User: The target is a DUF4318 domain-containing protein from Clostridia: MSKIVNNLLKKAFYIDLEDSLNYPSPKKICEAVTKYCIANKETFEIIKSSTPVTFRLDNTLYEATVGMARGGYILHCKEI

The starting minibinder has 68 residues: SNMKRKEIKKLIKESQKKIEELAGHPSEAYRFSNALKQFLKLARQGKLSLKEQIDVLKEMIAYAEALQ

Computed backbone of the complex, before any changes:
């Protein structure tokens, strides 16, 4: 996969929430991001633990915002 | 060229159709939809040649097809 296409595809992704029926607190958002990064064996750091939660994943900064998918809450992670 | 611009329009329409076909994979549909939006931004800014636009769109479509 070319560098251009890879860069386009990494700009945004989502993270599932353990409890998708309730609007997540910043603590729950940080927990979900942490679990995602550990599960994918990625180097990461939480930069801002209050809204908007921000984190670094493999030297890329992301902002986590709450979105909806299939009737539940999810996290949209977008490169900043 | 006029022929490359016509090919690009066709590939964009195909990319949009792929988003609909990914409805069973909502995380990938989200990722691909955002990638297409960012591609259009780069193209509008003049940051991609016509050849690069064709090559990028074809590779993105192939990525989406591999998910199905």
């Amino acid at each position: 996969m070319s560098k251009i296409v890879n860069n386009l595809l990494k700009k945004a992704f989502y993270i599932d929430l353990e409890d998708s029926l309730n609007y997540p607190s910043p603590k729950k958002i940080c927990e979900a991001v942490t679990k995602y990064c550990i599960a994918n064996k990625e180097t990461f750091e939480i930069i801002k633990s209050s809204t908007p939660v921000t984190f670094r994943l493999d030297n890329t900064l992301y902002e986590a915002t709450v979105g909806m998918a299939r009737g539940g809450y999810i996290l949209h992670c977008k490169e900043i | 060229s006029n022929m490359k611009r016509k090919e690009i329009k066709k590939l964009i329409k195909e990319s949009q159709k792929k988003i609909e076909e990914l409805a069973g994979h909502p995380s990938e549909a989200y990722r691909f939809s955002n990638a297409l939006k960012q591609f259009l931004k780069l193209a509008r800014q003049g940051k991609l040649s016509l050849k690069e636009q064709i090559d990028v769109l074809k590779e993105m479509i192939a990525y989406a097809e591999a998910l199905q």

Where do they meet?

Advisor: All structures and binding effects here are predictions, and none is measured. Binder helix 2 lies against target Leu8, Leu9, Lys11 through Tyr14, Arg70 and His76. Helix 3 covers target Met1, Ser2, Ile4, Val5 and Leu9.

User: If we make p.Pro26His/p.Tyr30Phe in the binder, do we lose affinity?

Advisor: No, we gain predicted affinity, and this becomes the reference, the best design so far, on which the next step builds. In helix 2, position 26 moves from target Arg70 to Met68. Lacking the hydroxyl, Phe30 keeps target Ala12, Tyr14 and His76 but trades Phe13 for Cys77 and Lys78, possibly fitting that strand better. Either replacement could be responsible.

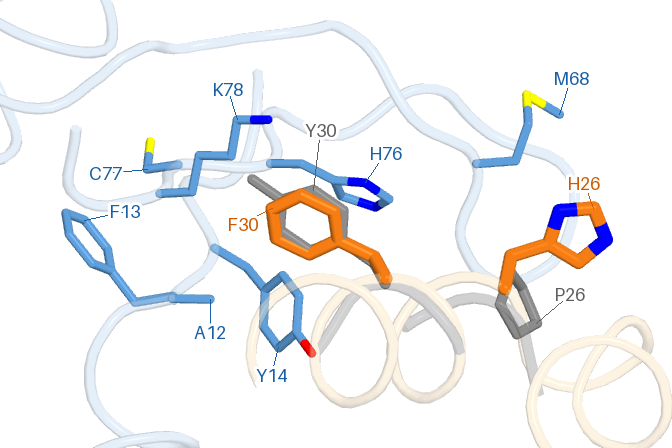
Binder p.Pro26His/p.Tyr30Phe, old side chains gray and new orange, with target Met68, His76 and Lys78 in blue. Only one of the repeated predictions is pictured each time, with dashes for its possible hydrogen bonds; the description keeps to bonds found in a majority of the models.

User: Does p.His26Trp/p.Met60Val improve complementarity at the interface?

Advisor: No, modelled binding worsens, so the reference stays. Trp26 leaves target Met68 for Arg70. Val60, in helix 3, still touches target Val5, though its shorter side chain may cover it less well.

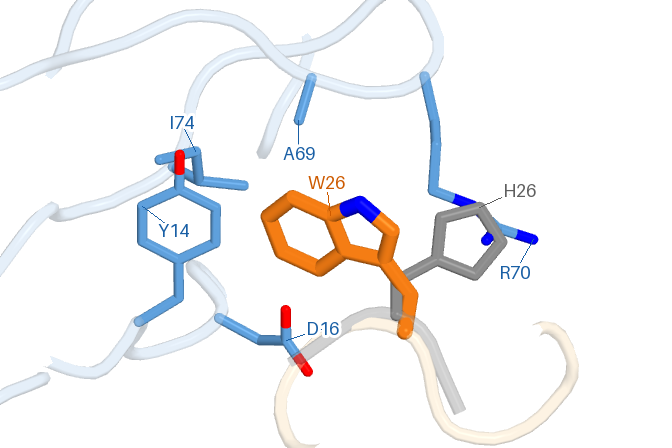
Binder p.His26Trp near target Tyr14 and Arg70.

User: Is p.Phe30Tyr/p.Arg31Tyr tolerated without loss of affinity?

Advisor: No, much predicted affinity is lost, and the binder cannot be placed reliably. In the reference, Arg31 of helix 2 touches target Leu9 and hydrogen-bonds to Tyr14. Since the starting binder accommodates Tyr30, losing the arginine is the likelier cause.

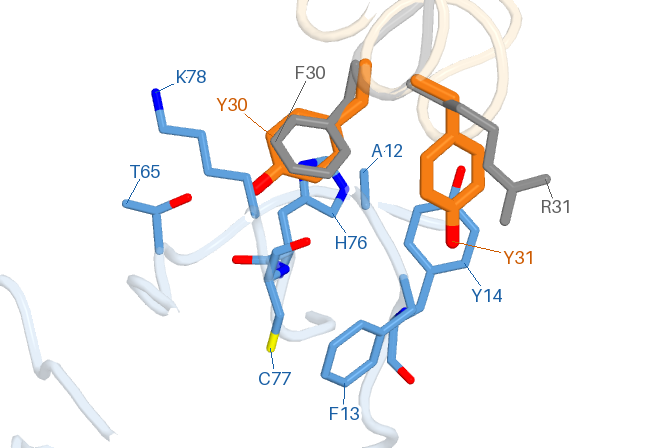
Binder p.Phe30Tyr/p.Arg31Tyr overlaid on the reference pose, near target Tyr14 and His76.

User: Does p.His26Arg/p.Leu48Ile make this a weaker binder?

Advisor: Yes, it is predicted to be far weaker. The reference's His26 rests against target Met68, and its loop residue Leu48 grazes target Ile4. With no dependable arrangement for the variant, contacts leave the drop unexplained.

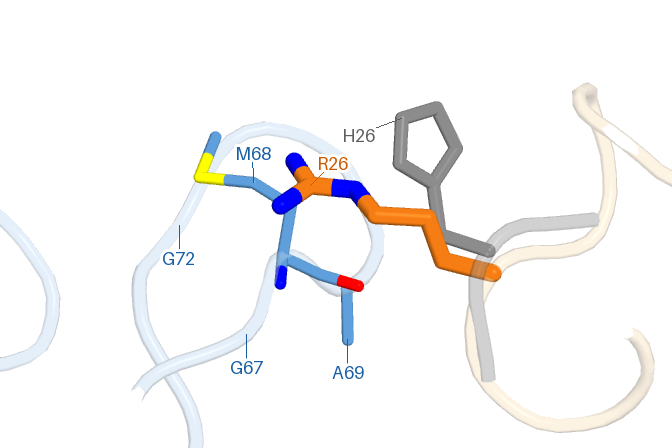
Binder p.His26Arg overlaid on the reference pose, near target Met68 and Ala69.

User: If we make p.Arg31Lys/p.Asn34Asp, do we lose affinity?

Advisor: Yes, computed affinity falls sharply, and the new contacts are uncertain. Asn34, in helix 2, ordinarily meets target Ala12 and Lys78. Aspartate adds a charge there, while lysine at 31 keeps its charge but lacks arginine's broad hydrogen-bonding group. Either might hurt.

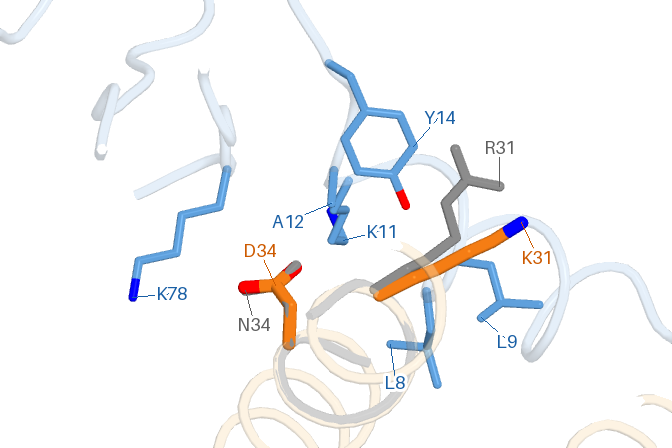
Binder p.Arg31Lys/p.Asn34Asp overlaid on the reference pose, near target Leu9, Ala12 and Lys78.

User: Does p.Arg31Tyr/p.Tyr63Phe improve the fit to the target?

Advisor: No, predicted binding worsens. Tyr31 lies against target Ala12, Phe13 and Tyr14, giving up Leu9 and the hydrogen bond to Tyr14. Binder Ser27 and Phe30 also lose target Tyr14. Phe63, in helix 3, retains target Met1 and Leu9, so suspicion falls on position 31.

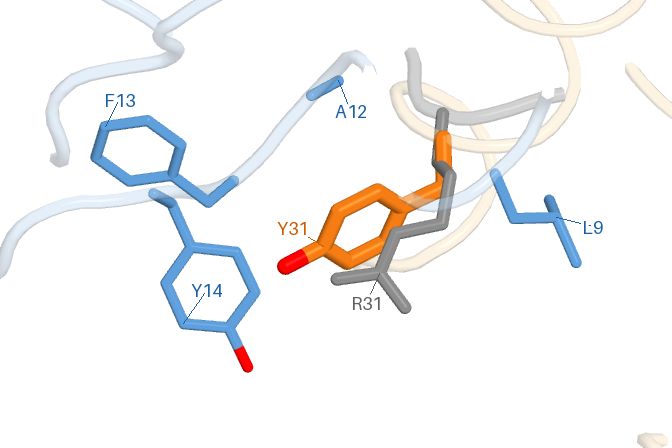
Binder p.Arg31Tyr with target Leu9, Phe13 and Tyr14.

User: Is p.Phe39His/p.Glu59Lys tolerated?

Advisor: No, expected affinity drops steeply, with no trustworthy placement. Phe39, in helix 2, only brushes target Leu8, but Glu59, in helix 3, touches target Met1, Ser2 and Val5 and hydrogen-bonds to Ser2's side chain and backbone. Lysine cannot accept such bonds, which may explain the loss.

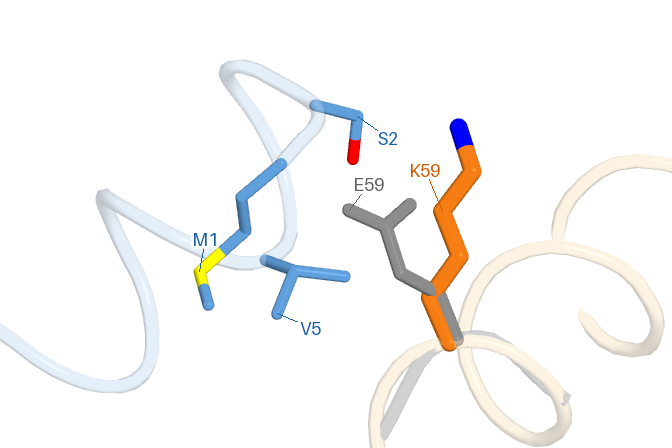
Binder p.Glu59Lys overlaid on the reference pose, near target Met1, Ser2 and Val5.

User: Does p.Gln38Leu/p.Phe39His weaken the binder?

Advisor: Yes, modelled binding is weaker. Leu38, in helix 2, still meets target Lys11 but cannot reproduce glutamine's hydrogen bond to the backbone of target Glu79. His39 stays marginal, and binder Phe30 loses target His76, Cys77 and Lys78. A looser hold on that strand is a plausible cause.

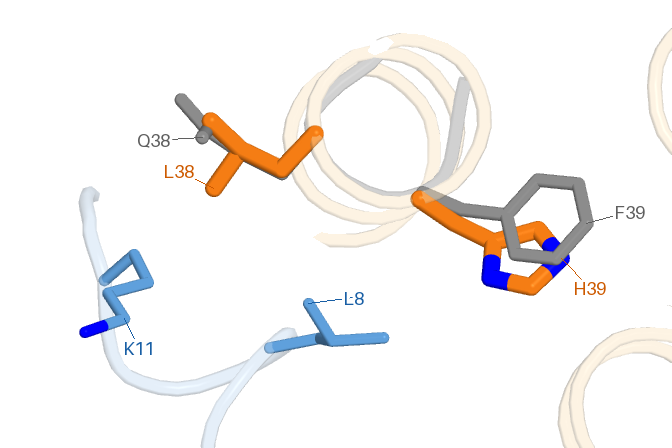
Binder p.Gln38Leu/p.Phe39His with target Leu8 and Lys11.

User: If we make p.Arg31Glu/p.Leu48Arg/p.Met60Gln, do we lose affinity?

Advisor: Yes, predicted affinity falls greatly, and no clear binding mode emerges. The charge reverses beside target Leu9 and Tyr14, while polar groups replace hydrophobic ones near target Ile4 and Val5. Each could contribute.

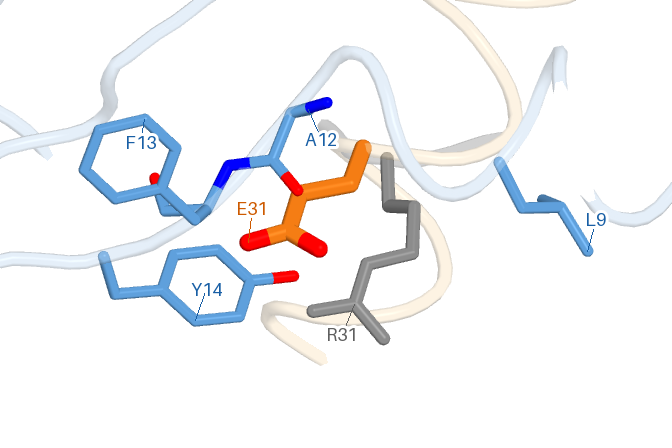
Binder p.Arg31Glu overlaid on the reference pose, near target Leu9 and Tyr14.

User: Does p.His26Lys/p.Ser27Tyr/p.Lys51Glu improve complementarity?

Advisor: Yes, predicted binding improves greatly, and this becomes the reference. Ser27, in helix 2, touches target Tyr14 and makes a backbone hydrogen bond to it. Tyr27 instead lies against target Phe13, Tyr14 and His76, while binder Phe30 gives up Tyr14. Lys26 keeps target Met68, and Glu51, in helix 3, has no lasting contact. A ring among aromatic neighbours plausibly explains the gain, although this step does not isolate it.

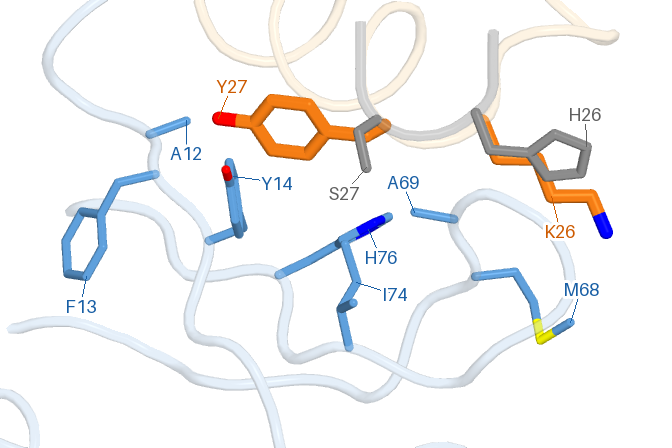
Binder p.His26Lys/p.Ser27Tyr with target Phe13, Tyr14, Met68 and His76.

User: Is p.Lys26Leu/p.Tyr27Trp tolerated without loss of affinity?

Advisor: No, the computed loss is large, and the complex becomes uncertain. Tryptophan may be too bulky for tyrosine's place against target Phe13, Tyr14 and His76, though leucine near target Met68 could also matter.

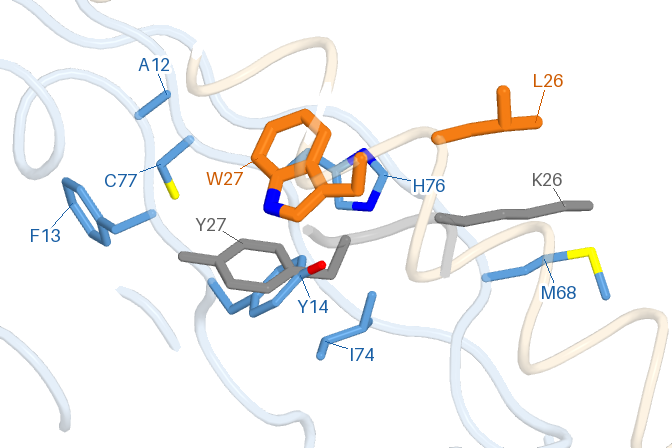
Binder p.Lys26Leu/p.Tyr27Trp with target Tyr14, Met68 and His76.

User: Does p.Lys26Tyr/p.Phe30Tyr/p.Ala35Thr make a weaker binder?

Advisor: Yes, far weaker in the prediction, with no reliable geometry. Ala35, in helix 2, sits against target Leu8 and Leu9, where threonine might crowd. The tyrosines also add bulk near target Met68 and His76, so the cause is unresolved.

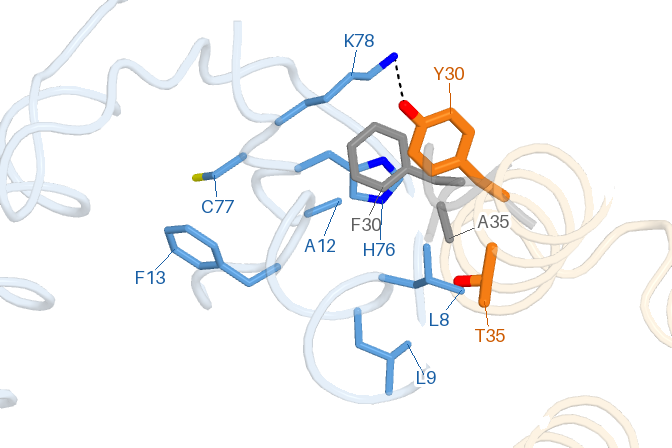
Binder p.Phe30Tyr/p.Ala35Thr with target Leu8, Leu9 and His76.

User: If we make p.Arg31Lys/p.Glu59Val, do we lose affinity?

Advisor: Yes, modelled affinity falls sharply. In this reference, Arg31 hydrogen-bonds to the backbone of target Leu9; Lys31 touches that residue without the bond. Val59 keeps target Val5 but loses Met1 and Ser2, hydrogen bonds included. Binder Tyr27 also loses target Phe13, and binder Tyr63 shifts from target Met1 to Val5. The missing hydrogen bonds probably matter.

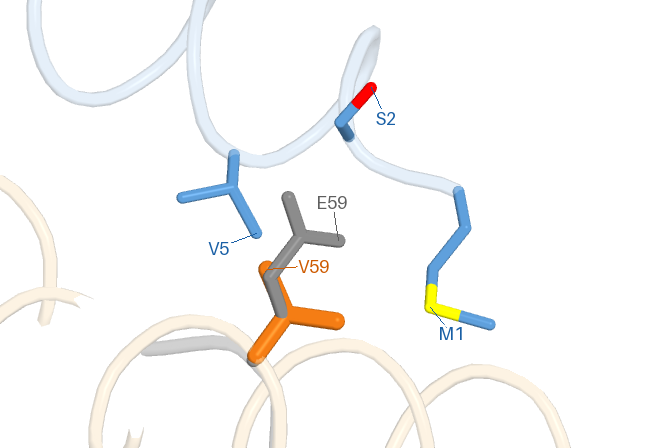
Binder p.Glu59Val with target Met1, Ser2 and Val5.

User: Does p.Arg31Glu/p.Leu48Lys improve the interface?

Advisor: No, predicted binding is much worse, and the placement is doubtful. Glutamate cannot donate arginine's hydrogen bond to the backbone of target Leu9. That seems more consequential than altering the faint contact with target Ile4.

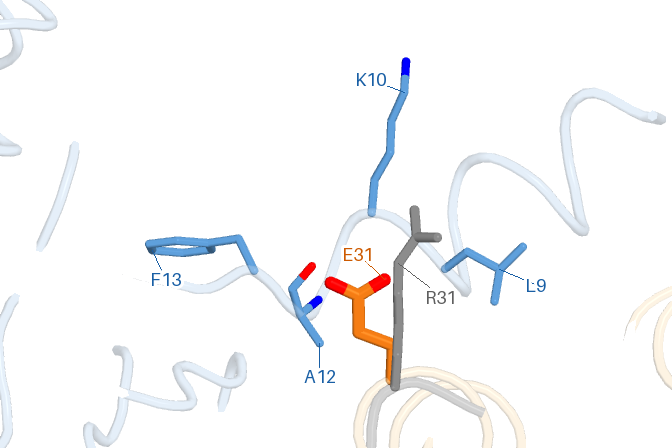
Binder p.Arg31Glu overlaid on the reference pose, near target Leu9 and Lys10.

User: Is p.Arg31Lys/p.Val56Leu/p.Glu59Met tolerated?

Advisor: No, much of the expected affinity goes, and no convincing complex emerges. The hydrogen bonds to target Leu9 and Ser2 are probably compromised. Leucine may also crowd the spot where Val56, in helix 3, meets target Ile4 and Val5.

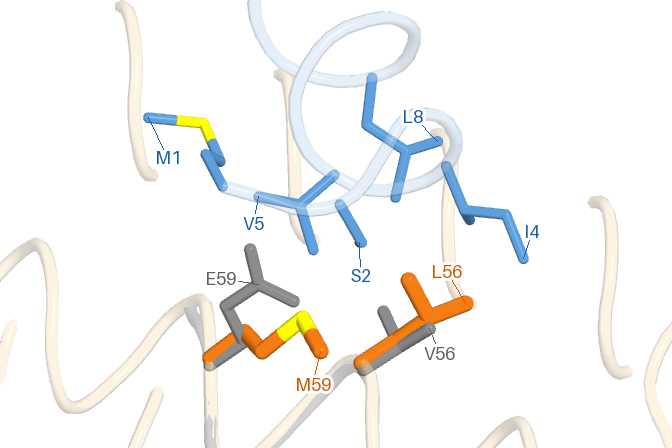
Binder p.Val56Leu/p.Glu59Met overlaid on the reference pose, near target Ser2, Ile4 and Val5.

User: Does p.Lys26Trp/p.Phe30Gln/p.Glu59Tyr weaken binding?

Advisor: Yes, computed binding is far weaker, with the new contacts undetermined. This step adds bulk near target Met68 and removes both the ring facing target His76 through Lys78 and the carboxylate holding target Ser2. Any of these might be costly.

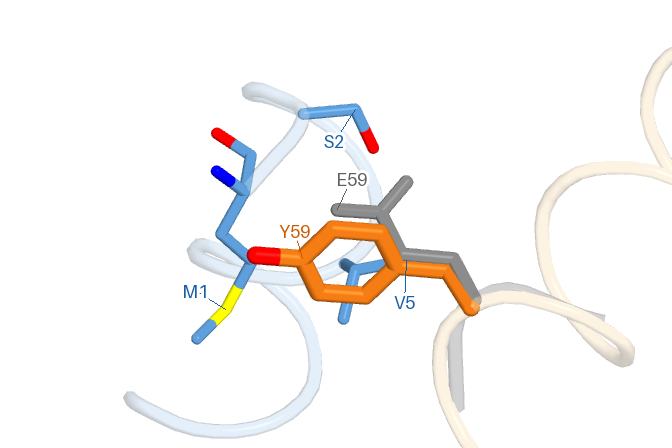
Binder p.Glu59Tyr overlaid on the reference pose, near target Met1 and Ser2.

User: If we make p.Ala35Ile/p.Glu59Gln, do we lose affinity?

Advisor: Yes, predicted affinity falls heavily, and the binder's position is unclear. Isoleucine may be too large against target Leu8 and Leu9, and neutral glutamine may hold target Ser2 less well than glutamate. The effects cannot be separated.

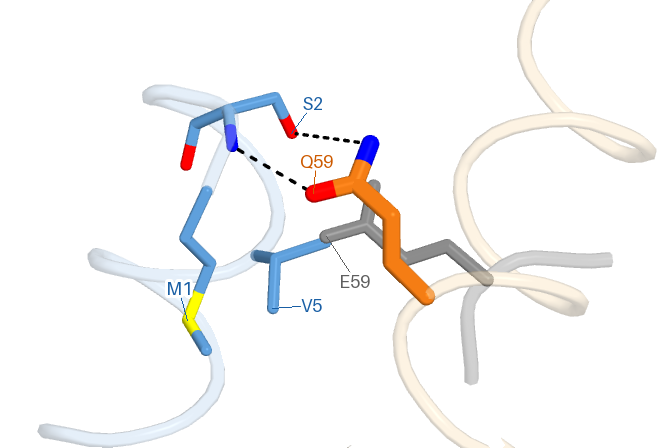
Binder p.Glu59Gln with target Met1, Ser2 and Val5.

User: Which design is best overall?

Advisor: The one carrying p.Pro26Lys/p.Ser27Tyr/p.Tyr30Phe/p.Lys51Glu. It is predicted to bind far better than the start, with a confidently modelled interface.

Its sequence is: SNMKRKEIKKLIKESQKKIEELAGHKYEAFRFSNALKQFLKLARQGKLSLEEQIDVLKEMIAYAEALQ

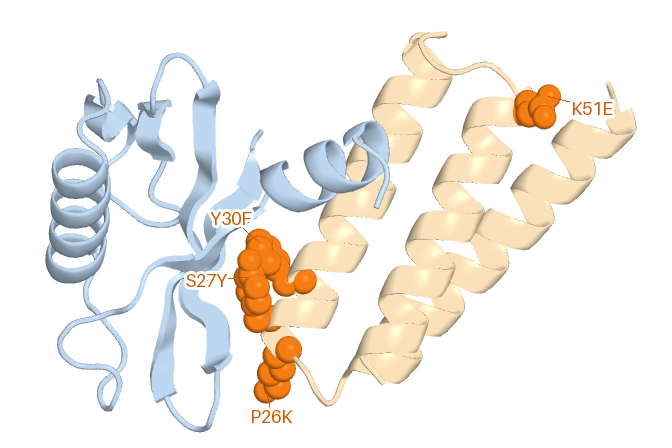
The final complex, target pale blue and binder pale orange, with side chains that differ from the start as orange spheres.

User: What does this target want from a binder?

Advisor: On binder helix 2, the predictions favor aromatic rings against the target's strands: Tyr27 on target Phe13, Tyr14 and His76, and Phe30 on target His76 through Lys78. They also favor Arg31 and Gln38 as hydrogen-bond donors to the target backbone at Leu9 and Glu79, and a small Ala35 against target Leu8 and Leu9. Binder Lys26 lends its long side chain to target Met68.

On helix 3, they favor Glu59 as a hydrogen-bond acceptor for target Ser2, with binder Val56, Met60 and Tyr63 covering the hydrophobic patch of target Met1, Ile4, Val5 and Leu9.

They argue against replacing binder Arg31 or Glu59, since every variant that does so fares worse, and more tentatively against enlarging Tyr27 or Ala35. Because the replacements always come in combination, each single-position preference remains an inference.